# Reading mutations in a CyaY minibinder

Target, the iron donor protein CyaY from Pajaroellobacter abortibovis: MGRDMESIIYDRRVEDVFRRLDKGLEKVDCSLVDYNREEDVVKMTFRNGKQCVLNTRRAASQIWLAARAKGWHFSYDEASGQWIDGKHGRMELFSTIASIVQEESGLVLQWGE

Starting binder, 85 residues: QSFEEILNKIYDAFDEIFDIIEEAEDKSPETIKKIIKKLVKLLKEAGFDNMSDEDKEYFFKRFSDRIKVFLGDEGFEEFEKLLNQ

In silico complex, binder last:
Amino acid sequence: MGRDMESIIYDRRVEDVFRRLDKGLEKVDCSLVDYNREEDVVKMTFRNGKQCVLNTRRAASQIWLAARAKGWHFSYDEASGQWIDGKHGRMELFSTIASIVQEESGLVLQWGE
Amino acid sequence: QSFEEILNKIYDAFDEIFDIIEEAEDKSPETIKKIIKKLVKLLKEAGFDNMSDEDKEYFFKRFSDRIKVFLGDEGFEEFEKLLNQ
């Protein structure tokens, strides 16, 4: 049995997420936010040594984010077209990352979308 | 038991343990150490000790930074010590 359409759609949506993260963070002053992506793991390291780590959980069609001893599990919401974590009051993936980055570095991210 | 099956059980262990850490009011070293022991137990039950050296290297490359976010550097050192026992 080959891969199903849900897995293919998930992979495309994750690629879009990584493209948008790269665009928003790749050229930021690395002394404020050191952005590194290898395969499906993203690590943002801040001046104070704290980290924000994102990875995929493909089997659950989720994106996992970790920062400040907290974990978000984002699922794609078909109705809004956004990645949403219901555990923390429907937090959206990109706004959550922007909030973490601003808190840890002072940088105000513009996602360009 | 395939590597993918072990990996899925590892994700389940992280989901359980990191929720416990996030919800814990007491994050004293004593409490964190108890949680680390439980994580190590779950990982060994998932089949960590049956993984090849290559698969164990992949595990640490992929998950060490995430574990440090929840446990801190000292907690990660204790975790690593216990896991390698």

The binder's helices 1 and 3 face a sheet carrying the target's Val53, Asn55, Trp64 and Ala66, bordered by charged residues including Asp40, Lys43, Arg57 and Lys87. All structures and binding effects here are computed rather than measured.

Each round mutates the template, the best design so far. Mutated residues are the binder's, and their contact partners are the target's.

## Round 1

Q: Arg66, in helix 3, hydrogen-bonds to Asn55 and rests on Trp64 and Ala66. How would an R66M variant fare against the template?

A: Better, by prediction, so R66M is carried forward. Met66 gives up the hydrogen bond but adds Val53 to its contacts. This nonpolar patch probably prefers an uncharged side chain.

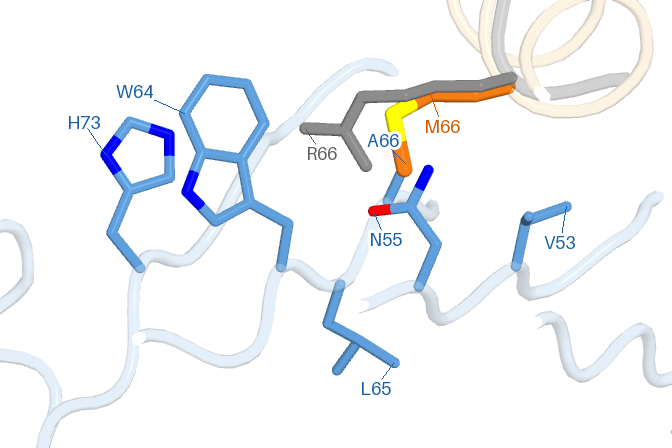
R66M near the target's Val53, Asn55, Trp64 and Ala66, with the old side chain gray, the new one orange and target residues blue. Here and below, any dashes link polar atoms that lie close in one sampled model; some don't hold up in repeat predictions, and the text doesn't count them.

## Round 2

Q: Phe14, in helix 1, grazes Trp64, while Asp65, in helix 3, touches Val53 and salt-bridges Lys43. What is the net effect of F14W with D65S?

A: A predicted loss in binding. Trp14 settles against Trp64, which the binder's Met66 no longer touches, and Ser65 lacks the salt bridge. The larger ring may displace the methionine, but neither mutation is isolated.

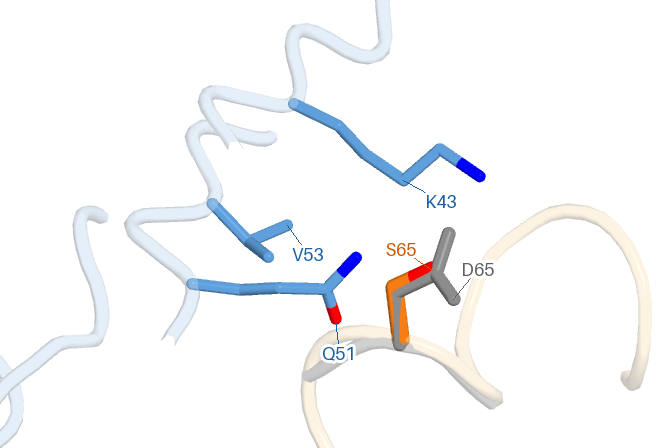
D65S beside the target's Lys43, Gln51 and Val53.

## Round 3

Q: Asp15, in helix 1, touches His73, and Val69, in helix 3, nestles against Gln51, Ala66 and Ala67. True or false: D15S with V69F binds about as well as the template?

A: False; predicted binding is far worse. No reliable bound arrangement emerges. Phenylalanine may overfill the valine's space, though either mutation could be responsible.

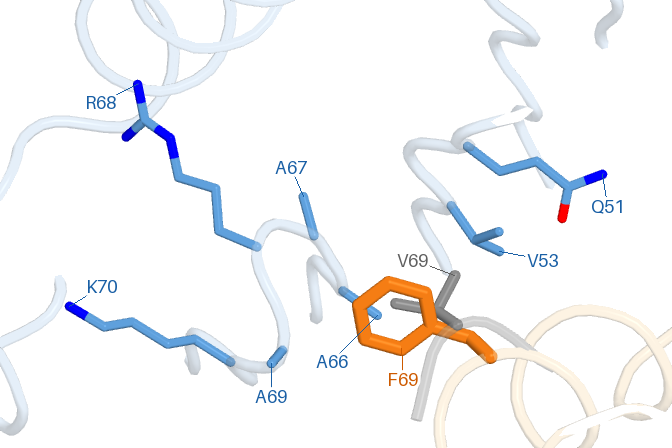
V69F near the target's Gln51, Val53, Ala66 and Ala67.

## Round 4

Q: Asp12, in helix 1, salt-bridges Arg57, and Phe70, in helix 3, lies on Ala66, Ala69 and Lys70. Is the D12E, F70W variant a stronger or weaker binder?

A: Far weaker, as modelled. Glu12 holds no lasting contact, and Trp70 keeps only the alanines. Both replacements may be too large for their places.

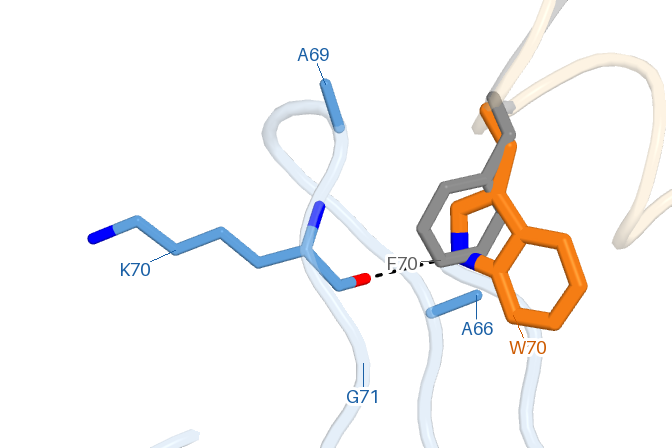
F70W near the target's Ala66, Ala69 and Lys70.

## Round 5

Q: Glu23, in helix 1, has no stable partner on the target. Does E23D improve affinity?

A: No, predicted affinity is about steady, and the template stays. Asp23 also finds no partner, so shortening this acid probably matters little.

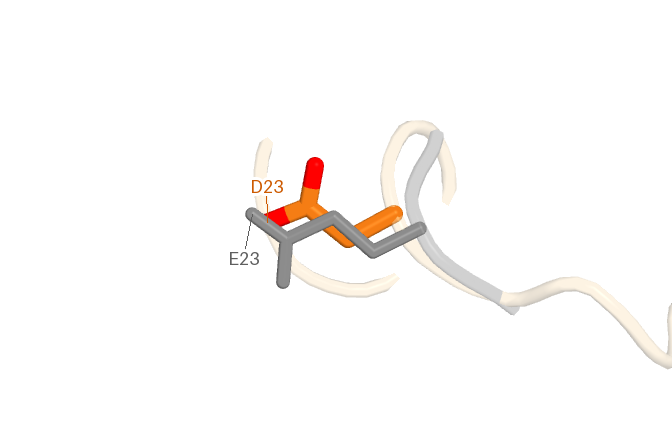
E23D, with no target residue close enough to draw.

## Round 6

Q: Phe70 contacts Ala66, Ala69 and Lys70. If F70W were the only change, would binding remain the same?

A: No, it is predicted to decrease. Trp70 trades packing on Lys70 for a hydrogen bond to its backbone, and the bulkier ring may fit poorly. The drop is smaller than in round 4, suggesting that D12E adds harm there.

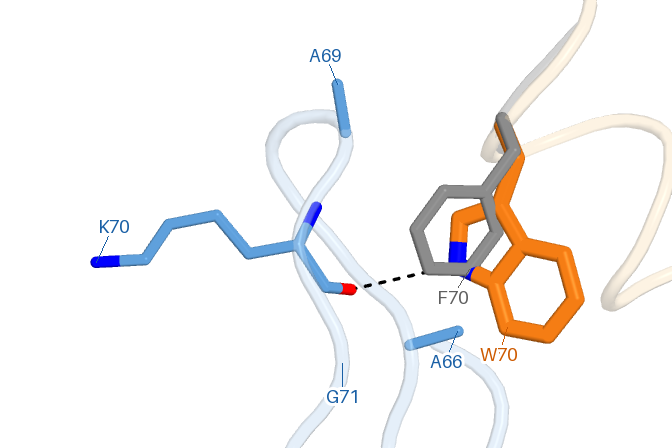
F70W beside the target's Ala66, Ala69, Lys70 and Gly71.

## Round 7

Q: Phe14 only brushes Trp64. How would the binder fare with F14H?

A: Worse, by prediction. His14 brushes Trp64 too, so the contacts offer no explanation. Phenylalanine's size and nonpolar character may support the binder's own packing.

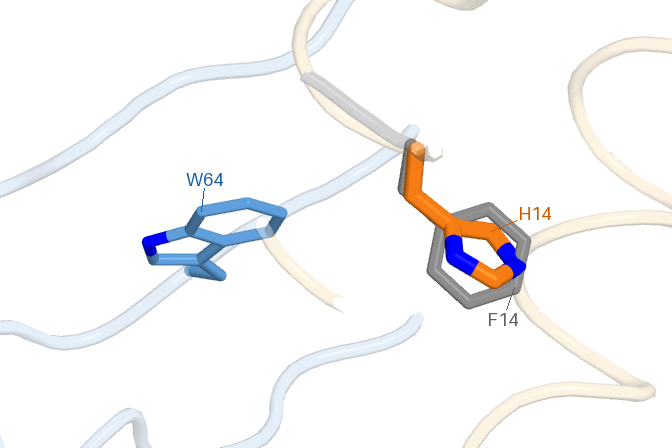
F14H beside the target's Trp64.

## Round 8

Q: Glu22, in helix 1, touches Lys70 and hydrogen-bonds to His88 and the Gly71 backbone. What is the net effect of E22Y?

A: A large predicted loss. Tyr22 merely leans on His88. A bulky, neutral ring apparently cannot replace a carboxylate among these hydrogen-bond donors.

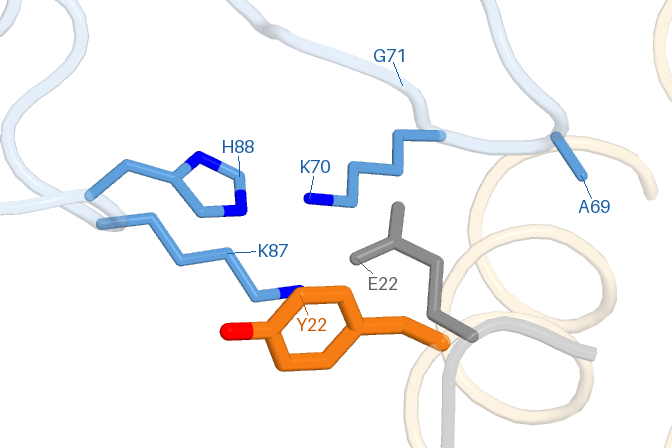
E22Y near the target's Lys70, Gly71, Lys87 and His88.

## Round 9

Q: Asp15 meets His73, and Val69 meets Gln51, Ala66 and Ala67. True or false: D15Y with V69R binds about as well as the template?

A: False; it is predicted to bind far worse. The model cannot place the binder with confidence. As in round 3, position 69 grows and may be crowded, but the simultaneous loss of Asp15 clouds the cause.

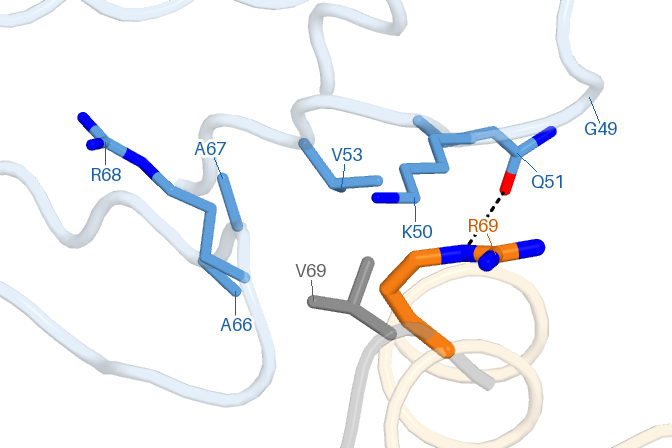
V69R near the target's Gln51, Val53, Ala66 and Ala67.

## Round 10

Q: Glu22 reaches Lys70, Gly71 and His88. Does E22L make a stronger or weaker binder?

A: Far weaker, as computed. Leu22 touches only Lys87 and forms neither hydrogen bond. Since leucine is smaller than tyrosine, bulk alone is unlikely to explain round 8.

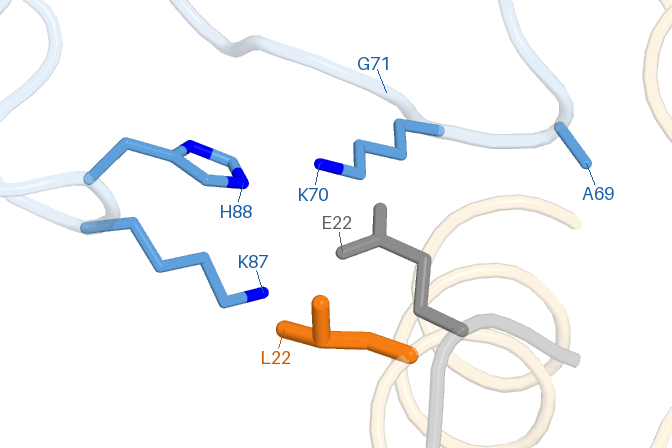
E22L near the target's Lys70, Gly71, Lys87 and His88.

## Round 11

Q: Glu22 combines packing on Lys70 with hydrogen bonds to Gly71 and His88. Does E22M improve affinity?

A: No, predicted affinity drops sharply. Met22 touches Lys70 and His88 but makes no hydrogen bonds. All three replacements point to the carboxylate as what this basic pocket needs.

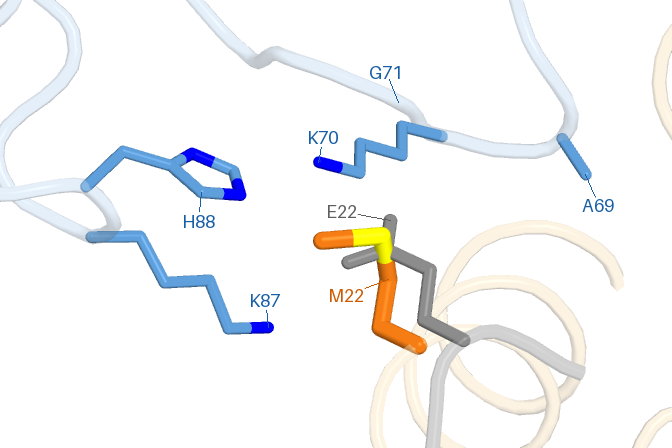
E22M near the target's Lys70, Gly71, Lys87 and His88.

## Round 12

Q: Asp12 pairs with Arg57. With D12M alone, would binding remain the same?

A: No, it is expected to decrease. Met12 scarcely reaches Arg57. Glutamate also loses the salt bridge in round 4, so both charge and short length probably count.

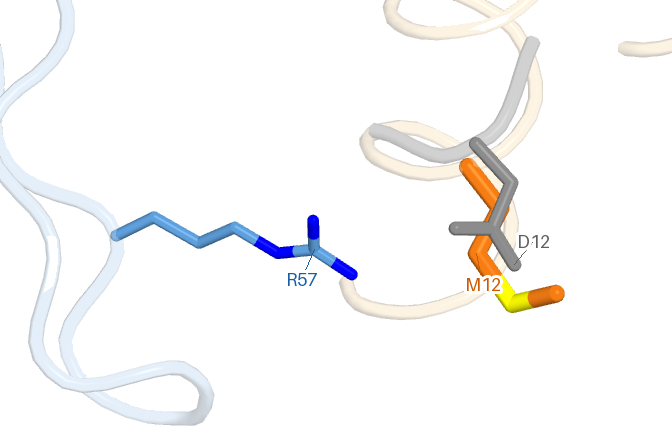
D12M beside the target's Arg57.

## Round 13

Q: Phe70 sits against Ala66, Ala69 and Lys70. How would F70M fare?

A: About on par, by prediction, so the template stays. Met70 only skims Ala69. This position seems to tolerate reduced contact better than tryptophan's extra bulk.

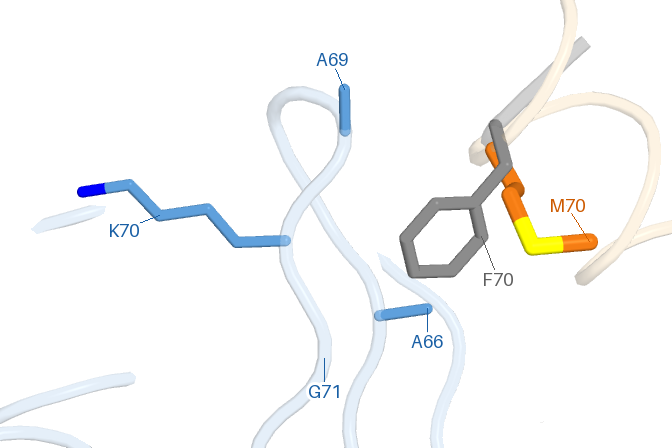
F70M near the target's Ala66, Ala69 and Lys70.

## Round 14

Q: Asp15 rests against His73. What is the net effect of D15F?

A: A predicted loss. Phe15 still touches His73, so the contacts leave the cause unclear. An acid may suit the nearby Lys87, and its removal could contribute to rounds 3 and 9.

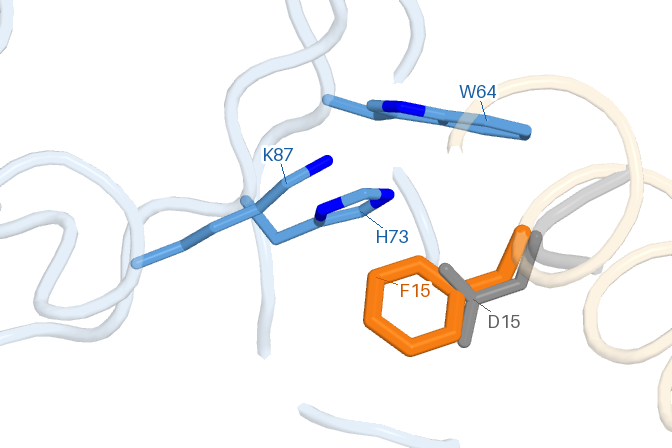
D15F near the target's Trp64, His73 and Lys87.

## Round 15

Q: Asn8, in helix 1, grazes Arg57 and Ala59, while Asp65 touches Val53 and salt-bridges Lys43. True or false: N8E with D65G binds about as well as the template?

A: False; it is predicted to bind better, and both mutations are carried forward. Glu8 salt-bridges Arg57 and lies against Ala59, while Gly65 makes little contact. The new charge pair may help, or glycine may let helix 3 settle closer; neither is tested alone. The Lys43 salt bridge appears dispensable here.

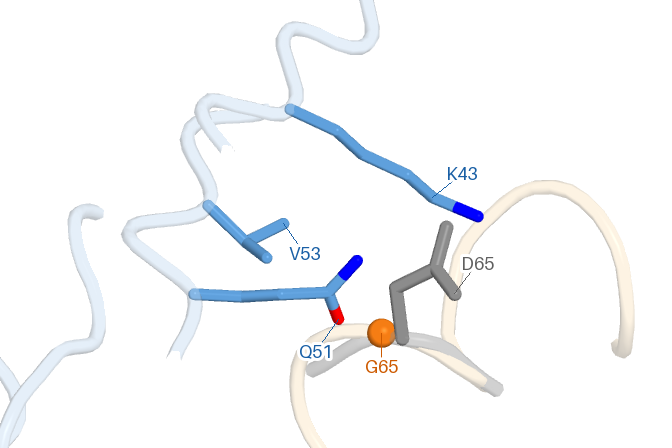
D65G near the target's Lys43, Gln51 and Val53.

## Round 16

Q: Tyr11, in helix 1, lies against Arg57 and Trp64 and hydrogen-bonds to the Thr56 backbone. Does Y11F make a stronger or weaker binder?

A: Stronger, as modelled, so Y11F joins the template. Phe11 keeps the packing without the hydrogen bond. The binder's Arg62 loses its Asp40 salt bridge but gains a hydrogen bond to Asn55, and the binder's Tyr58 hydrogen-bonds to Asp40. Removing the hydroxyl may let these neighbors fit better.

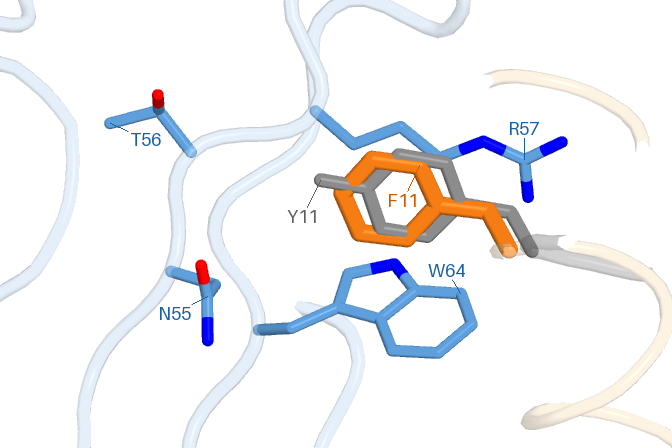
Y11F near the target's Asn55, Thr56, Arg57 and Trp64.

## Round 17

Q: Lys61, in helix 3, makes glancing contact with Glu38, Val41 and Lys43. Does K61R improve affinity?

A: No, predicted affinity is about steady, and the template stays. Arg61 salt-bridges Glu38, but water may compete with such a peripheral pair.

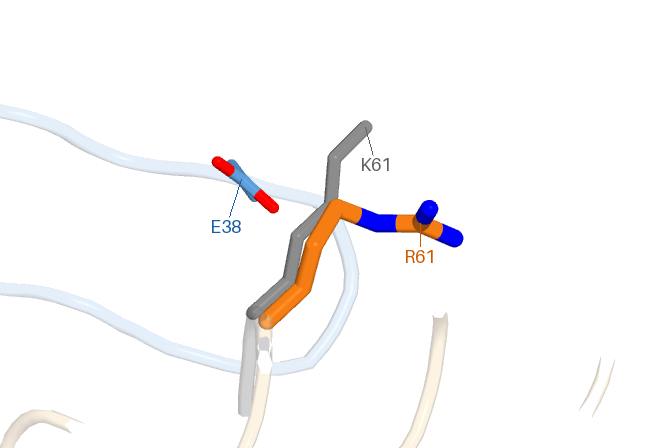
K61R beside the target's Glu38.

## Round 18

Q: Glu23 has no lasting partner, and Lys61 just reaches Glu38, Val41 and Lys43. With E23D and K61R together, would binding remain the same?

A: Yes, roughly, by prediction, so neither is kept. Asp23 remains unpaired, while Arg61 salt-bridges Glu38 and makes a backbone hydrogen bond to Lys43. Both positions seem permissive, as they do separately.

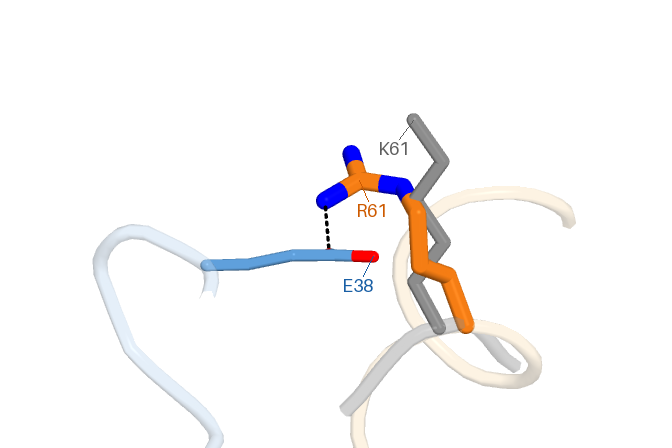
K61R, from the double mutant, beside the target's Glu38.

## What this target wants

The best design comes from round 16 and carries N8E, Y11F, D65G and R66M. It is predicted to bind far better than the start, with a confidently modelled interface.

Final binder: QSFEEILEKIFDAFDEIFDIIEEAEDKSPETIKKIIKKLVKLLKEAGFDNMSDEDKEYFFKRFSGMIKVFLGDEGFEEFEKLLNQ

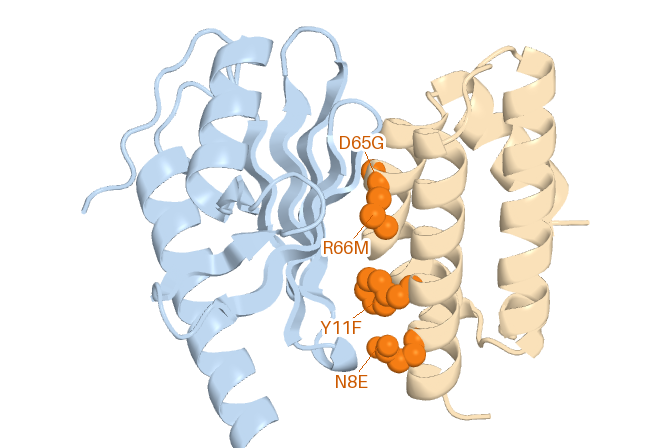
The final complex, with the target pale blue, the binder pale orange and side chains that differ from the start as orange spheres.

The predictions favor a nonpolar center: the binder's Phe11 on the target's Trp64, Met66 on the target's Ala66, and compact Val69 against the target's Gln51, Ala66 and Ala67. Binder position 14 does best as phenylalanine, and position 70 accepts phenylalanine or methionine.

Around that center, they favor acids on the binder. Asp12 and Glu8 pair with the target's Arg57, Asp15 touches its His73, and Asp19 and Glu22 pair with its Lys87 in the final model. The binder's Tyr58 and Arg62 add hydrogen bonds, though neither is varied. Glu8 and Gly65 are supported only as a pair.

The predictions argue against neutral replacements for the binder's Glu22 above all, and against methionine at 12, phenylalanine at 15, histidine at 14 and tryptophan at 70. Large side chains at 69 are suspect, although tested only alongside changes at 15. An added contact does not by itself mean better predicted binding.